# Designing a nanobody against an archaeal AraC effector-binding domain

How can one small binder satisfy a surface that is both oily and charged? The site on this target, an AraC effector-binding domain-containing protein from Candidatus Lokiarchaeota, spans a helix, strands and loops, with aromatic and aliphatic side chains among lysine, arginine and glutamate. A binder must cover the nonpolar parts without stranding charges away from water.

The target sequence is: MEPIIIKNRVFRLLGCVYYGDPFHFHSKKEWTYENEIGLLWKRFGGLIRKYSILLDKINANPEFGYEVHLEPEEYRETKQYYVIVGIEVNNIEEIPLEMFIKILPRTDYILVTTKVNSSNTEIQDLYDEWIPKNNYQNSYPYLIQAYEQKRYFGLENPASEIDWYIPIKPVEK

The starting nanobody is: QVQLQESGGGLVQAGGSLRLSCAASGSTDNIWSMGWYRQAPGKQREFVAISGIKKTDYAGSVKGRFTISRDNAKNTVYLQMNSLEPEDTAVYYCNVKQLGGDYWGQGTQVTVSA

In silico complex, binder last:
Amino acid sequence: MEPIIIKNRVFRLLGCVYYGDPFHFHSKKEWTYENEIGLLWKRFGGLIRKYSILLDKINANPEFGYEVHLEPEEYRETKQYYVIVGIEVNNIEEIPLEMFIKILPRTDYILVTTKVNSSNTEIQDLYDEWIPKNNYQNSYPYLIQAYEQKRYFGLENPASEIDWYIPIKPVEK
Amino acid sequence: QVQLQESGGGLVQAGGSLRLSCAASGSTDNIWSMGWYRQAPGKQREFVAISGIKKTDYAGSVKGRFTISRDNAKNTVYLQMNSLEPEDTAVYYCNVKQLGGDYWGQGTQVTVSA
């Protein structure tokens, strides 16, 4: 699959944030859809429905849901990071106090679409092979998963697609 | 919150037909998809059929025999199951997805006798 280059994109996200290790184990249990990321999405879903009238006023009717995994400086030592779930907004003046605003830096991205059952392998190959081979490097320590209303039917449906945005910049010499 | 009410399961002979229904109520604005999954004893839950905004899709094992349809005015999804085989015996679960919402019914038993 050939990545698409997106130039000079700014994401302004309204949603919820988690900090920690979202896969911290209850060591006797297998992974379930109710991990910390799943709980974050449930909380966010509740909030967008609670504030639906206000969100309609600011044109925050989503065709996409976004999930950002952002590794802070301490990640290498703590293995803790941020997960942000949200919708894209253009107007941030009248937001609910219970919700979080994140404005990601302006940067170029590669955009790749994967099926849910092959995404880990395909994304790892982008980091390991495609990005360095094409003289790019990561511009920021995060990645974005995007779930489109028309193409996402849950992790359990093999027809579901996920869009991935990986921030890139040219390798400096 | 979304509440789901499933109906239409039962016992049928091989080659027969059943129609499952699932009605969604509660906070049903902006439903992304409604669908059906099934779980046979000792097996993992598997995908059967999905009705999304612009896409209808089926598991390969049921294509041509099962038809999913949706009544948006009633927030109800149907599964017409024709040419049933004993391998279709399972508990059938309705699933409804919204952004940040994932809801499952209690399940309805379908048993196909030889």
């Amino acid at each position: 699959m050939e990545p698409i280059i997106i130039k000079n994109r700014v994401f302004r996200l309204l949603g919820c944030v988690y900090y920690g290790d979202p896969f911290h184990f209850h060591s006797k249990k297998e992974w379930t859809y109710e991990n910390e990321i799943g709980l974050l999405w449930k909380r966010f879903g509740g909030l967008i429905r609670k504030y639906s009238i206000l969100l309609d006023k600011i044109n925050a009717n989503p065709e996409f849901g976004y999930e950002v995994h952002l590794e802070p400086e301490e990640y290498r030592e703590t293995k803790q990071y941020y997960v942000i779930v949200g919708i894209e907004v253009n107007n941030i003046e009248e937001i609910p106090l219970e919700m979080f605003i994140k404005i990601l830096p302006r940067t170029d991205y590669i955009l790749v679409t994967t099926k849910v059952n092959s995404s880990n392998t395909e994304i790892q190959d982008l980091y390991d092979e495609w990005i360095p081979k094409n003289n790019y490097q990561n511009s920021y320590p995060y990645l974005i998963q995007a779930y489109e209303q028309k193409r996402y039917f849950g992790l359990e449906n093999p027809a579901s697609e996920i869009d991935w945005y990986i921030p890139i910049k040219p390798v400096e010499k | 919150q979304v509440q789901l009410q499933e109906s239409g399961g039962g016992l049928v002979q091989a080659g027969g037909s059943l129609r499952l229904s699932c009605a969604a109520s509660g906070s049903t604005d902006n439903i992304w998809s409604m669908g059906w999954y099934r779980q046979a004893p000792g097996k993992q839950r598997e995908f059967v059929a999905i009705s999304g905004i612009k896409k209808t899709d089926y598991a390969g094992s049921v294509k041509g025999r099962f038809t999913i349809s949706r009544d948006n005015a009633k927030n109800t999804v149907y599964l017409q199951m024709n040419s049933l085989e004993p391998e279709d015996t399972a508990v059938y679960y309705c699933n409804v997805k919204q952004l940040g919402g994932d809801y499952w019914g209690q399940g309805t038993q379908v048993t196909v006798s030889a």

All structures and binding effects described here are computed, not measured. Residues are numbered sequentially along each chain, without an antibody numbering scheme, and CDR1 to CDR3 are the nanobody's binding loops. Each variant is built on and compared with the baseline, the best design so far.

## 1. What does K97R do in CDR3?

K97R is predicted to impair binding. The binder's lysine lies against target F153 and G154 and forms a salt bridge with E156, whereas the arginine variant has no reliable docked position. The charge is unchanged, so the broader tip of arginine may be a poor fit.

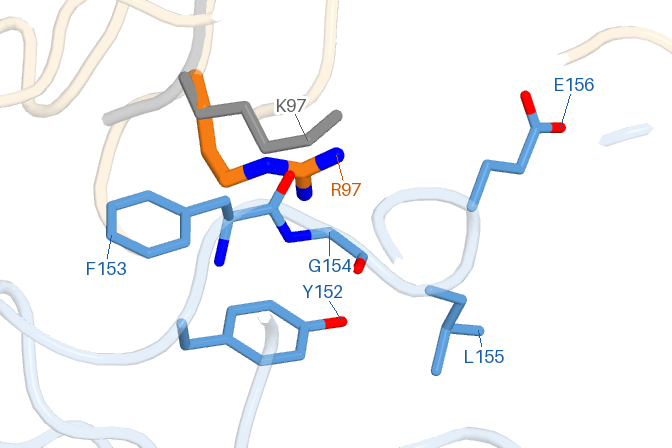
K97R beside target F153, G154 and E156, with the old side chain gray, the new one orange and the target's residues blue. Throughout, dashed lines are the polar contacts of just the one model drawn; the description keeps to bonds found in a majority of the models.

## 2. How does I50S fare in CDR2?

This substitution is predicted to be very harmful. Binder I50 rests on the ring of target F153, and with serine the complex becomes uncertain. A small polar side chain probably leaves that ring poorly covered.

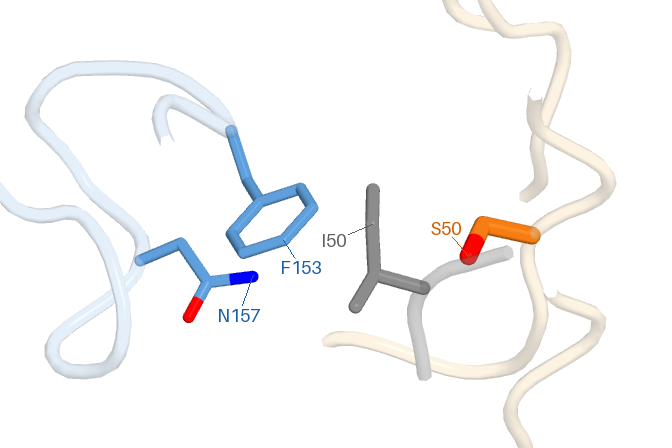
I50S with target F153 and N157.

## 3. What follows from N95Y in CDR3?

N95Y is expected to help, and it enters the baseline. The asparagine only grazes target E156, while the tyrosine lightly touches target Y33, F153 and G154.

Other contacts rearrange. Binder R45 takes over the salt bridge to E156 from K97, which also leaves target G154 and settles against Y152. Binder L99 loses target W41. The benefit may come from this reshuffling as much as from the new ring.

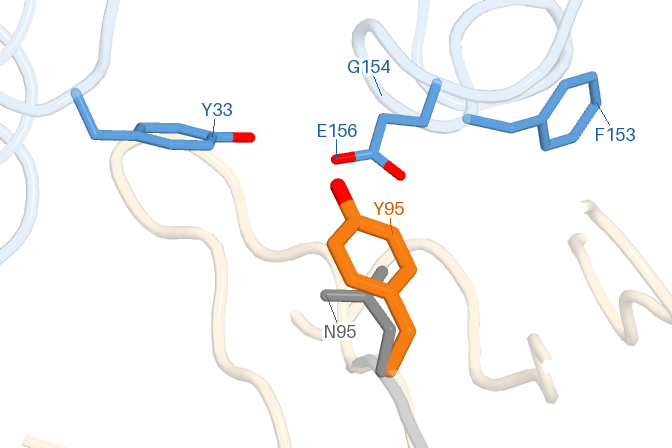
N95Y with target Y33, F153, G154 and E156.

## 4. What happens with I53W in CDR2?

I53W is predicted to be severely damaging. The binder's isoleucine sits against target Q149, but the tryptophan variant cannot be placed with confidence. The double ring is probably too bulky for this spot.

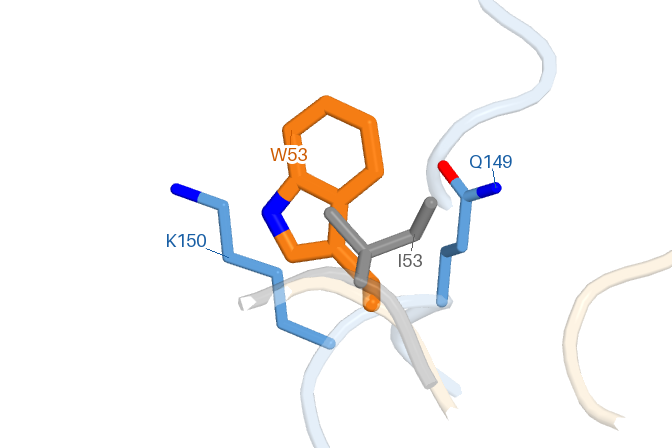
I53W with target Q149 and K150.

## 5. How does D29S/Y103Q compare?

The pair is far inferior by the score. Binder D29 in CDR1 brushes target R49 and S52, binder Y103 in CDR3 brushes R49, and the variant has no dependable binding mode. Losing a negative charge or a ring near arginine could matter, but such light contacts do not establish which substitution is responsible.

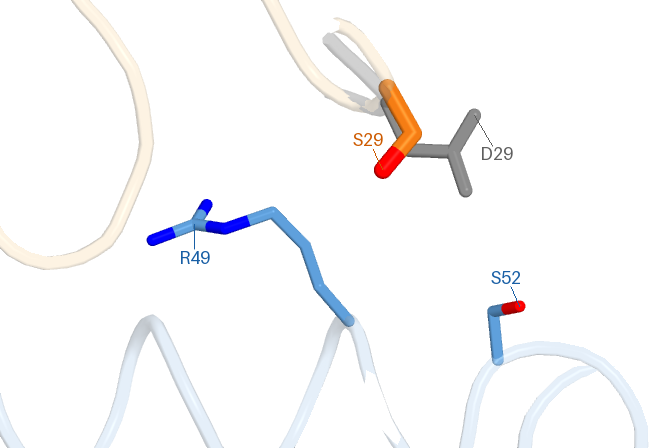
D29S, laid onto the earlier design's pose, with target R49 and S52.

## 6. What is the effect of W32Y/K55F?

Together they are expected to hurt badly. In CDR1, binder W32 spreads across target Y147, E148, Q149 and Y152, while K55 in CDR2 leans on target F153. No convincing complex remains. Tyrosine may cover too little of the tryptophan's patch, or a rigid phenylalanine may not fit where a flexible lysine does.

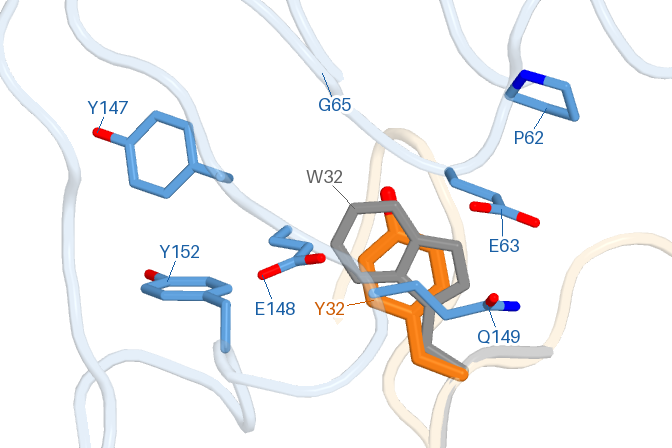
W32Y, laid onto the earlier design's pose, with target residues including Y147, E148, Q149 and Y152.

## 7. What comes of G100P/Y103Q in CDR3?

This combination is predicted to impair binding greatly. Binder G100 skims the target helix at W41, K42, G45 and R49, and Y103 also grazes R49. The variant's placement is uncertain. Proline restricts the backbone and glutamine removes a ring, and this variant cannot separate those effects.

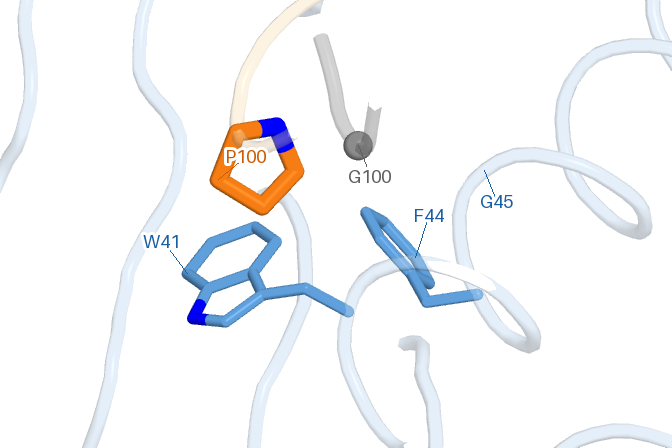
G100P, laid onto the earlier design's pose, with target W41, F44 and G45.

## 8. What does D102N do in CDR3?

D102N is predicted to be highly damaging. The binder's aspartate lies against target Y33 and hydrogen-bonds to it, while asparagine yields no trustworthy complex. The two are nearly the same shape, which suggests that the charge or the hydrogen-bonding pattern matters.

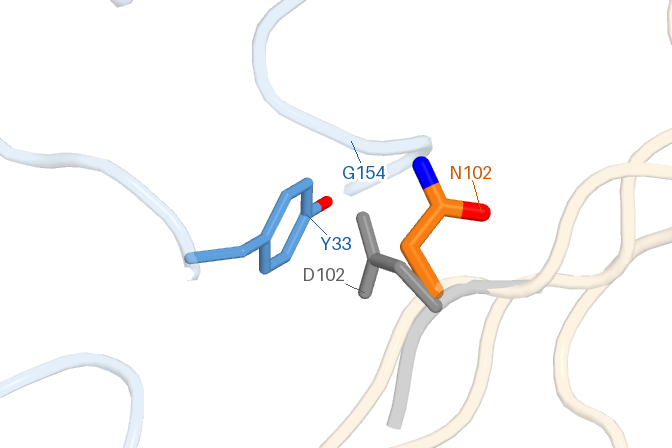
D102N, laid onto the earlier design's pose, with target Y33 and G154.

## 9. How does S27V/I53V fare?

The pair is predicted to improve binding and is carried forward. Both valines keep their predecessors' contacts: binder position 27 in CDR1 grazes target R49, and position 53 in CDR2 rests on Q149.

Elsewhere, binder N30 gains a hydrogen bond to target Q149, and binder Y95 now presses against target F153 and hydrogen-bonds to its backbone. Binder Q98 and L99 give up their hydrogen bonds to R49, and Q98 its packing there too. A compact residue at 53 may let the loops seat better, consistent with the tryptophan result, but neither substitution can be credited alone.

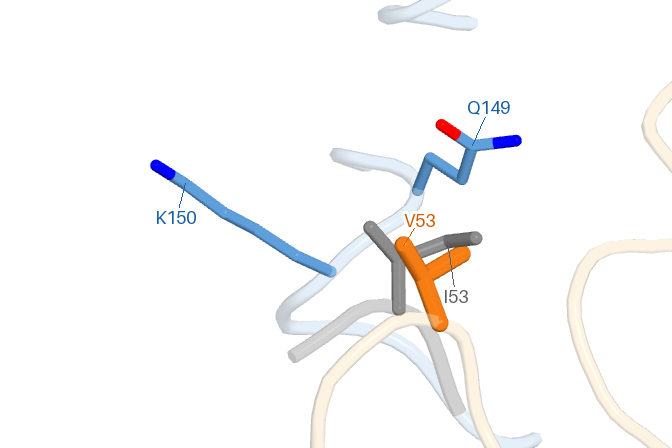
I53V with target Q149 and K150.

## 10. What follows from G100Q in CDR3?

G100Q is expected to hurt considerably. The binder's glycine passes close to target W41, K42 and G45, and with glutamine the docking becomes unreliable. There may be no room for a side chain against the helix, or the loop may need backbone angles that glycine adopts most easily.

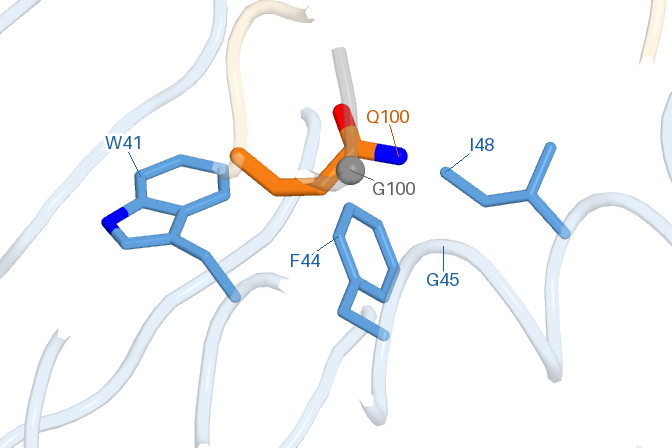
G100Q, laid onto the earlier design's pose, with target W41, F44, G45 and I48.

## 11. What happens with W32H/L99W?

By the score, this variant is markedly inferior. Binder W32 covers target Y147, E148, Q149 and Y152, and L99 in CDR3 nestles among the target's nonpolar F44, I48 and I87. The variant has no well-defined bound position. Histidine shrinks one contact surface and tryptophan may overfill the other, so either could be at fault.

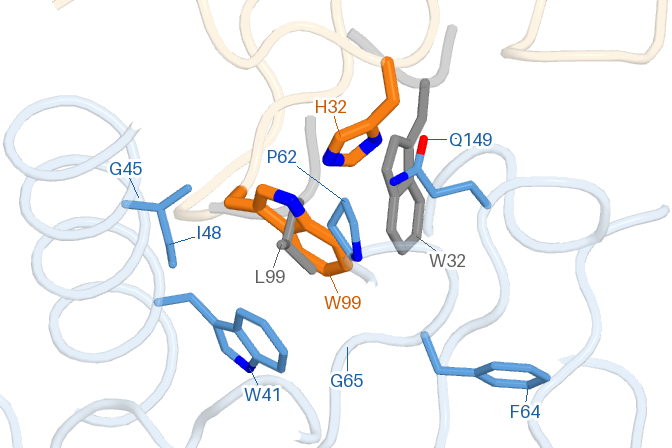
L99W and W32H with target residues including W41, I48, P62 and Q149.

## 12. What is the effect of K54E in CDR2?

K54E is predicted to be advantageous and joins the baseline. The binder's lysine has no stable contact at this stage, although in the starting design it lies close to the like-charged target K150. Glutamate settles against K150, and so does binder V53. No salt bridge appears, but reversing the charge plausibly eases the loop's approach.

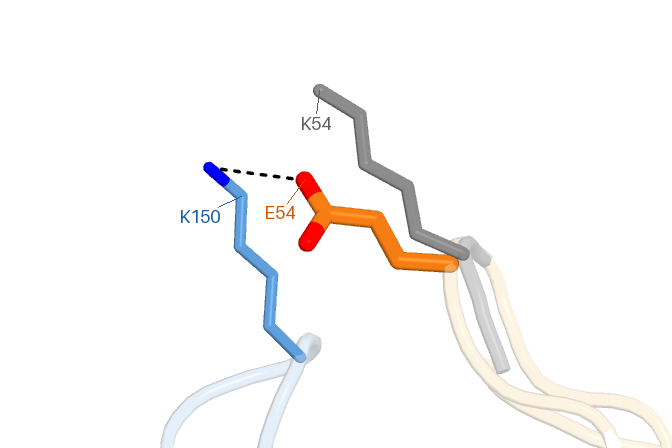
K54E with target K150.

## 13. How does Y103K compare in CDR3?

The prediction is that Y103K is very harmful. Binder Y103 now lies against target K42, and the lysine variant cannot be docked convincingly. Like charges may repel, and the lost ring may also matter, since both variants with neutral glutamine here fare poorly, though each has a second substitution.

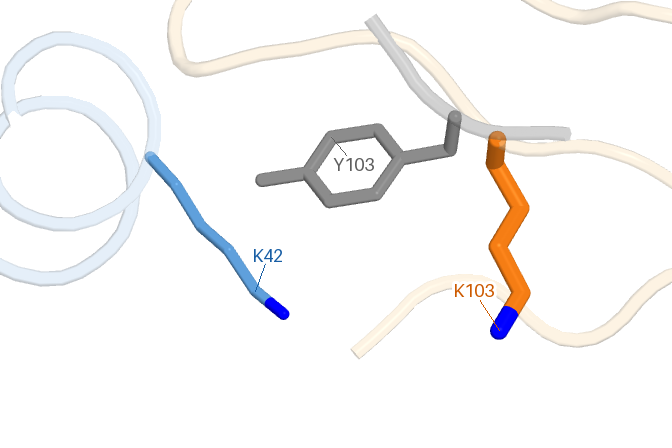
Y103K with target K42.

## 14. What does S33N do in CDR1?

S33N is predicted to impair binding sharply. Binder S33 only just reaches target F153, yet asparagine leaves the complex in doubt. Crowding is possible, but so faint a contact does not explain the size of the effect.

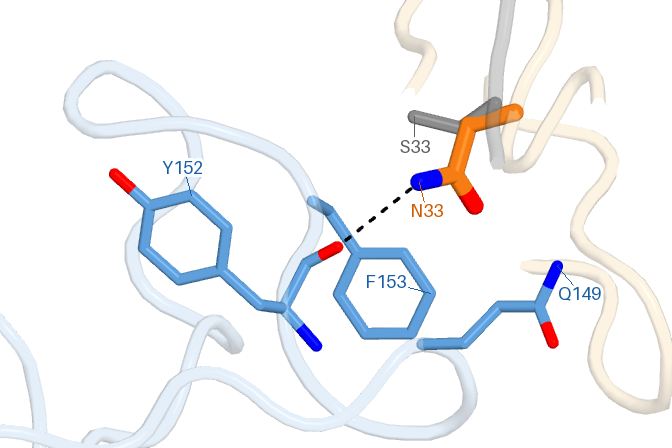
S33N with target Q149, Y152 and F153.

## 15. What comes of G100P on its own?

It is predicted to be strongly damaging. Binder G100 skims target W41, K42, G45 and I48, and proline gives no reliable complex even with Y103 intact. Together with the glutamine result, this suggests a need for glycine's small size or backbone freedom.

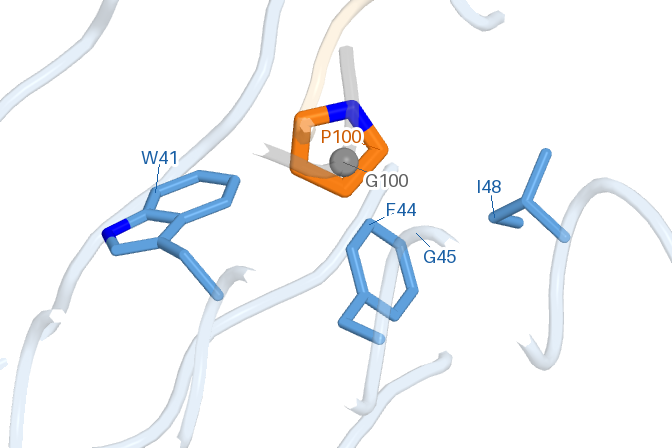
G100P with target W41, F44, G45 and I48.

## 16. How does D102E fare in CDR3?

D102E is expected to hurt a great deal. Binder D102 now only brushes target K42 and G154, and glutamate makes no lasting target contact. Keeping the charge is apparently not enough, so side-chain length probably matters too.

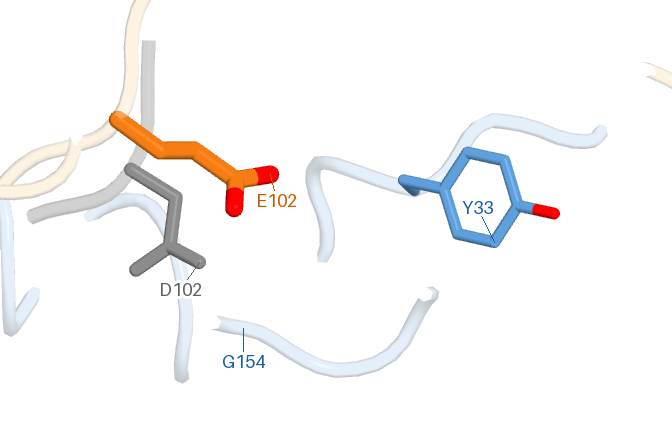
D102E with target Y33 and G154.

## 17. What follows from D102Q?

D102Q is predicted to be very harmful. In place of the binder aspartate's light contacts with target K42 and G154, there is no dependable docking at all. All three replacements suggest a need for both short length and negative charge, perhaps to shape CDR3, since the target contacts alone explain little.

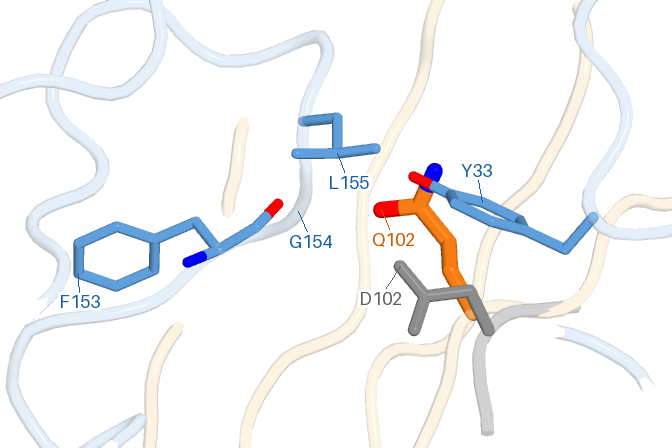
D102Q, laid onto the earlier design's pose, with target Y33, F153, G154 and L155.

## Which design ranks highest overall?

The best design carries S27V/I53V/K54E/N95Y. It is far superior to the start by the score, and its interface is predicted with confidence.

Its sequence is: QVQLQESGGGLVQAGGSLRLSCAASGVTDNIWSMGWYRQAPGKQREFVAISGVEKTDYAGSVKGRFTISRDNAKNTVYLQMNSLEPEDTAVYYCYVKQLGGDYWGQGTQVTVSA

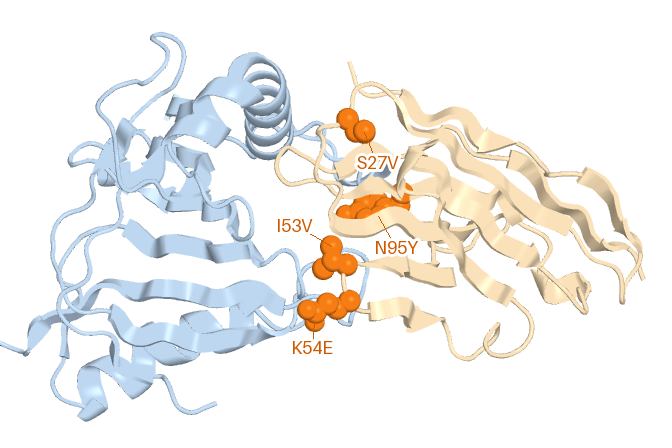
The whole final complex, with the target pale blue, the binder pale orange and side chains that differ from the start as orange spheres.

## What does this target want from a binder?

The predictions favor close cover for target F153, supplied by binder I50, K55 and Y95, with the tyrosine also bonding to its backbone. Binder W32 spans target Y147 to Q149 and Y152, and L99 fits against target F44, I48 and I87. These two look worth keeping, though neither is changed alone.

Around this core, the predictions favor a compact aliphatic residue at binder position 53 and glutamate at 54, facing target Q149 and K150. Binder R45 pairs with target E156, which the framework's Y37 and W104 also contact. In CDR3, the preferred residues are lysine at 97, glycine at 100, aspartate at 102 and tyrosine at 103.

The changes to avoid are added bulk at binder positions 33, 53 and 100, a small polar residue at 50, and lysine facing target K42 or K150. Even conservative swaps at 97 and 102 are predicted to impair binding.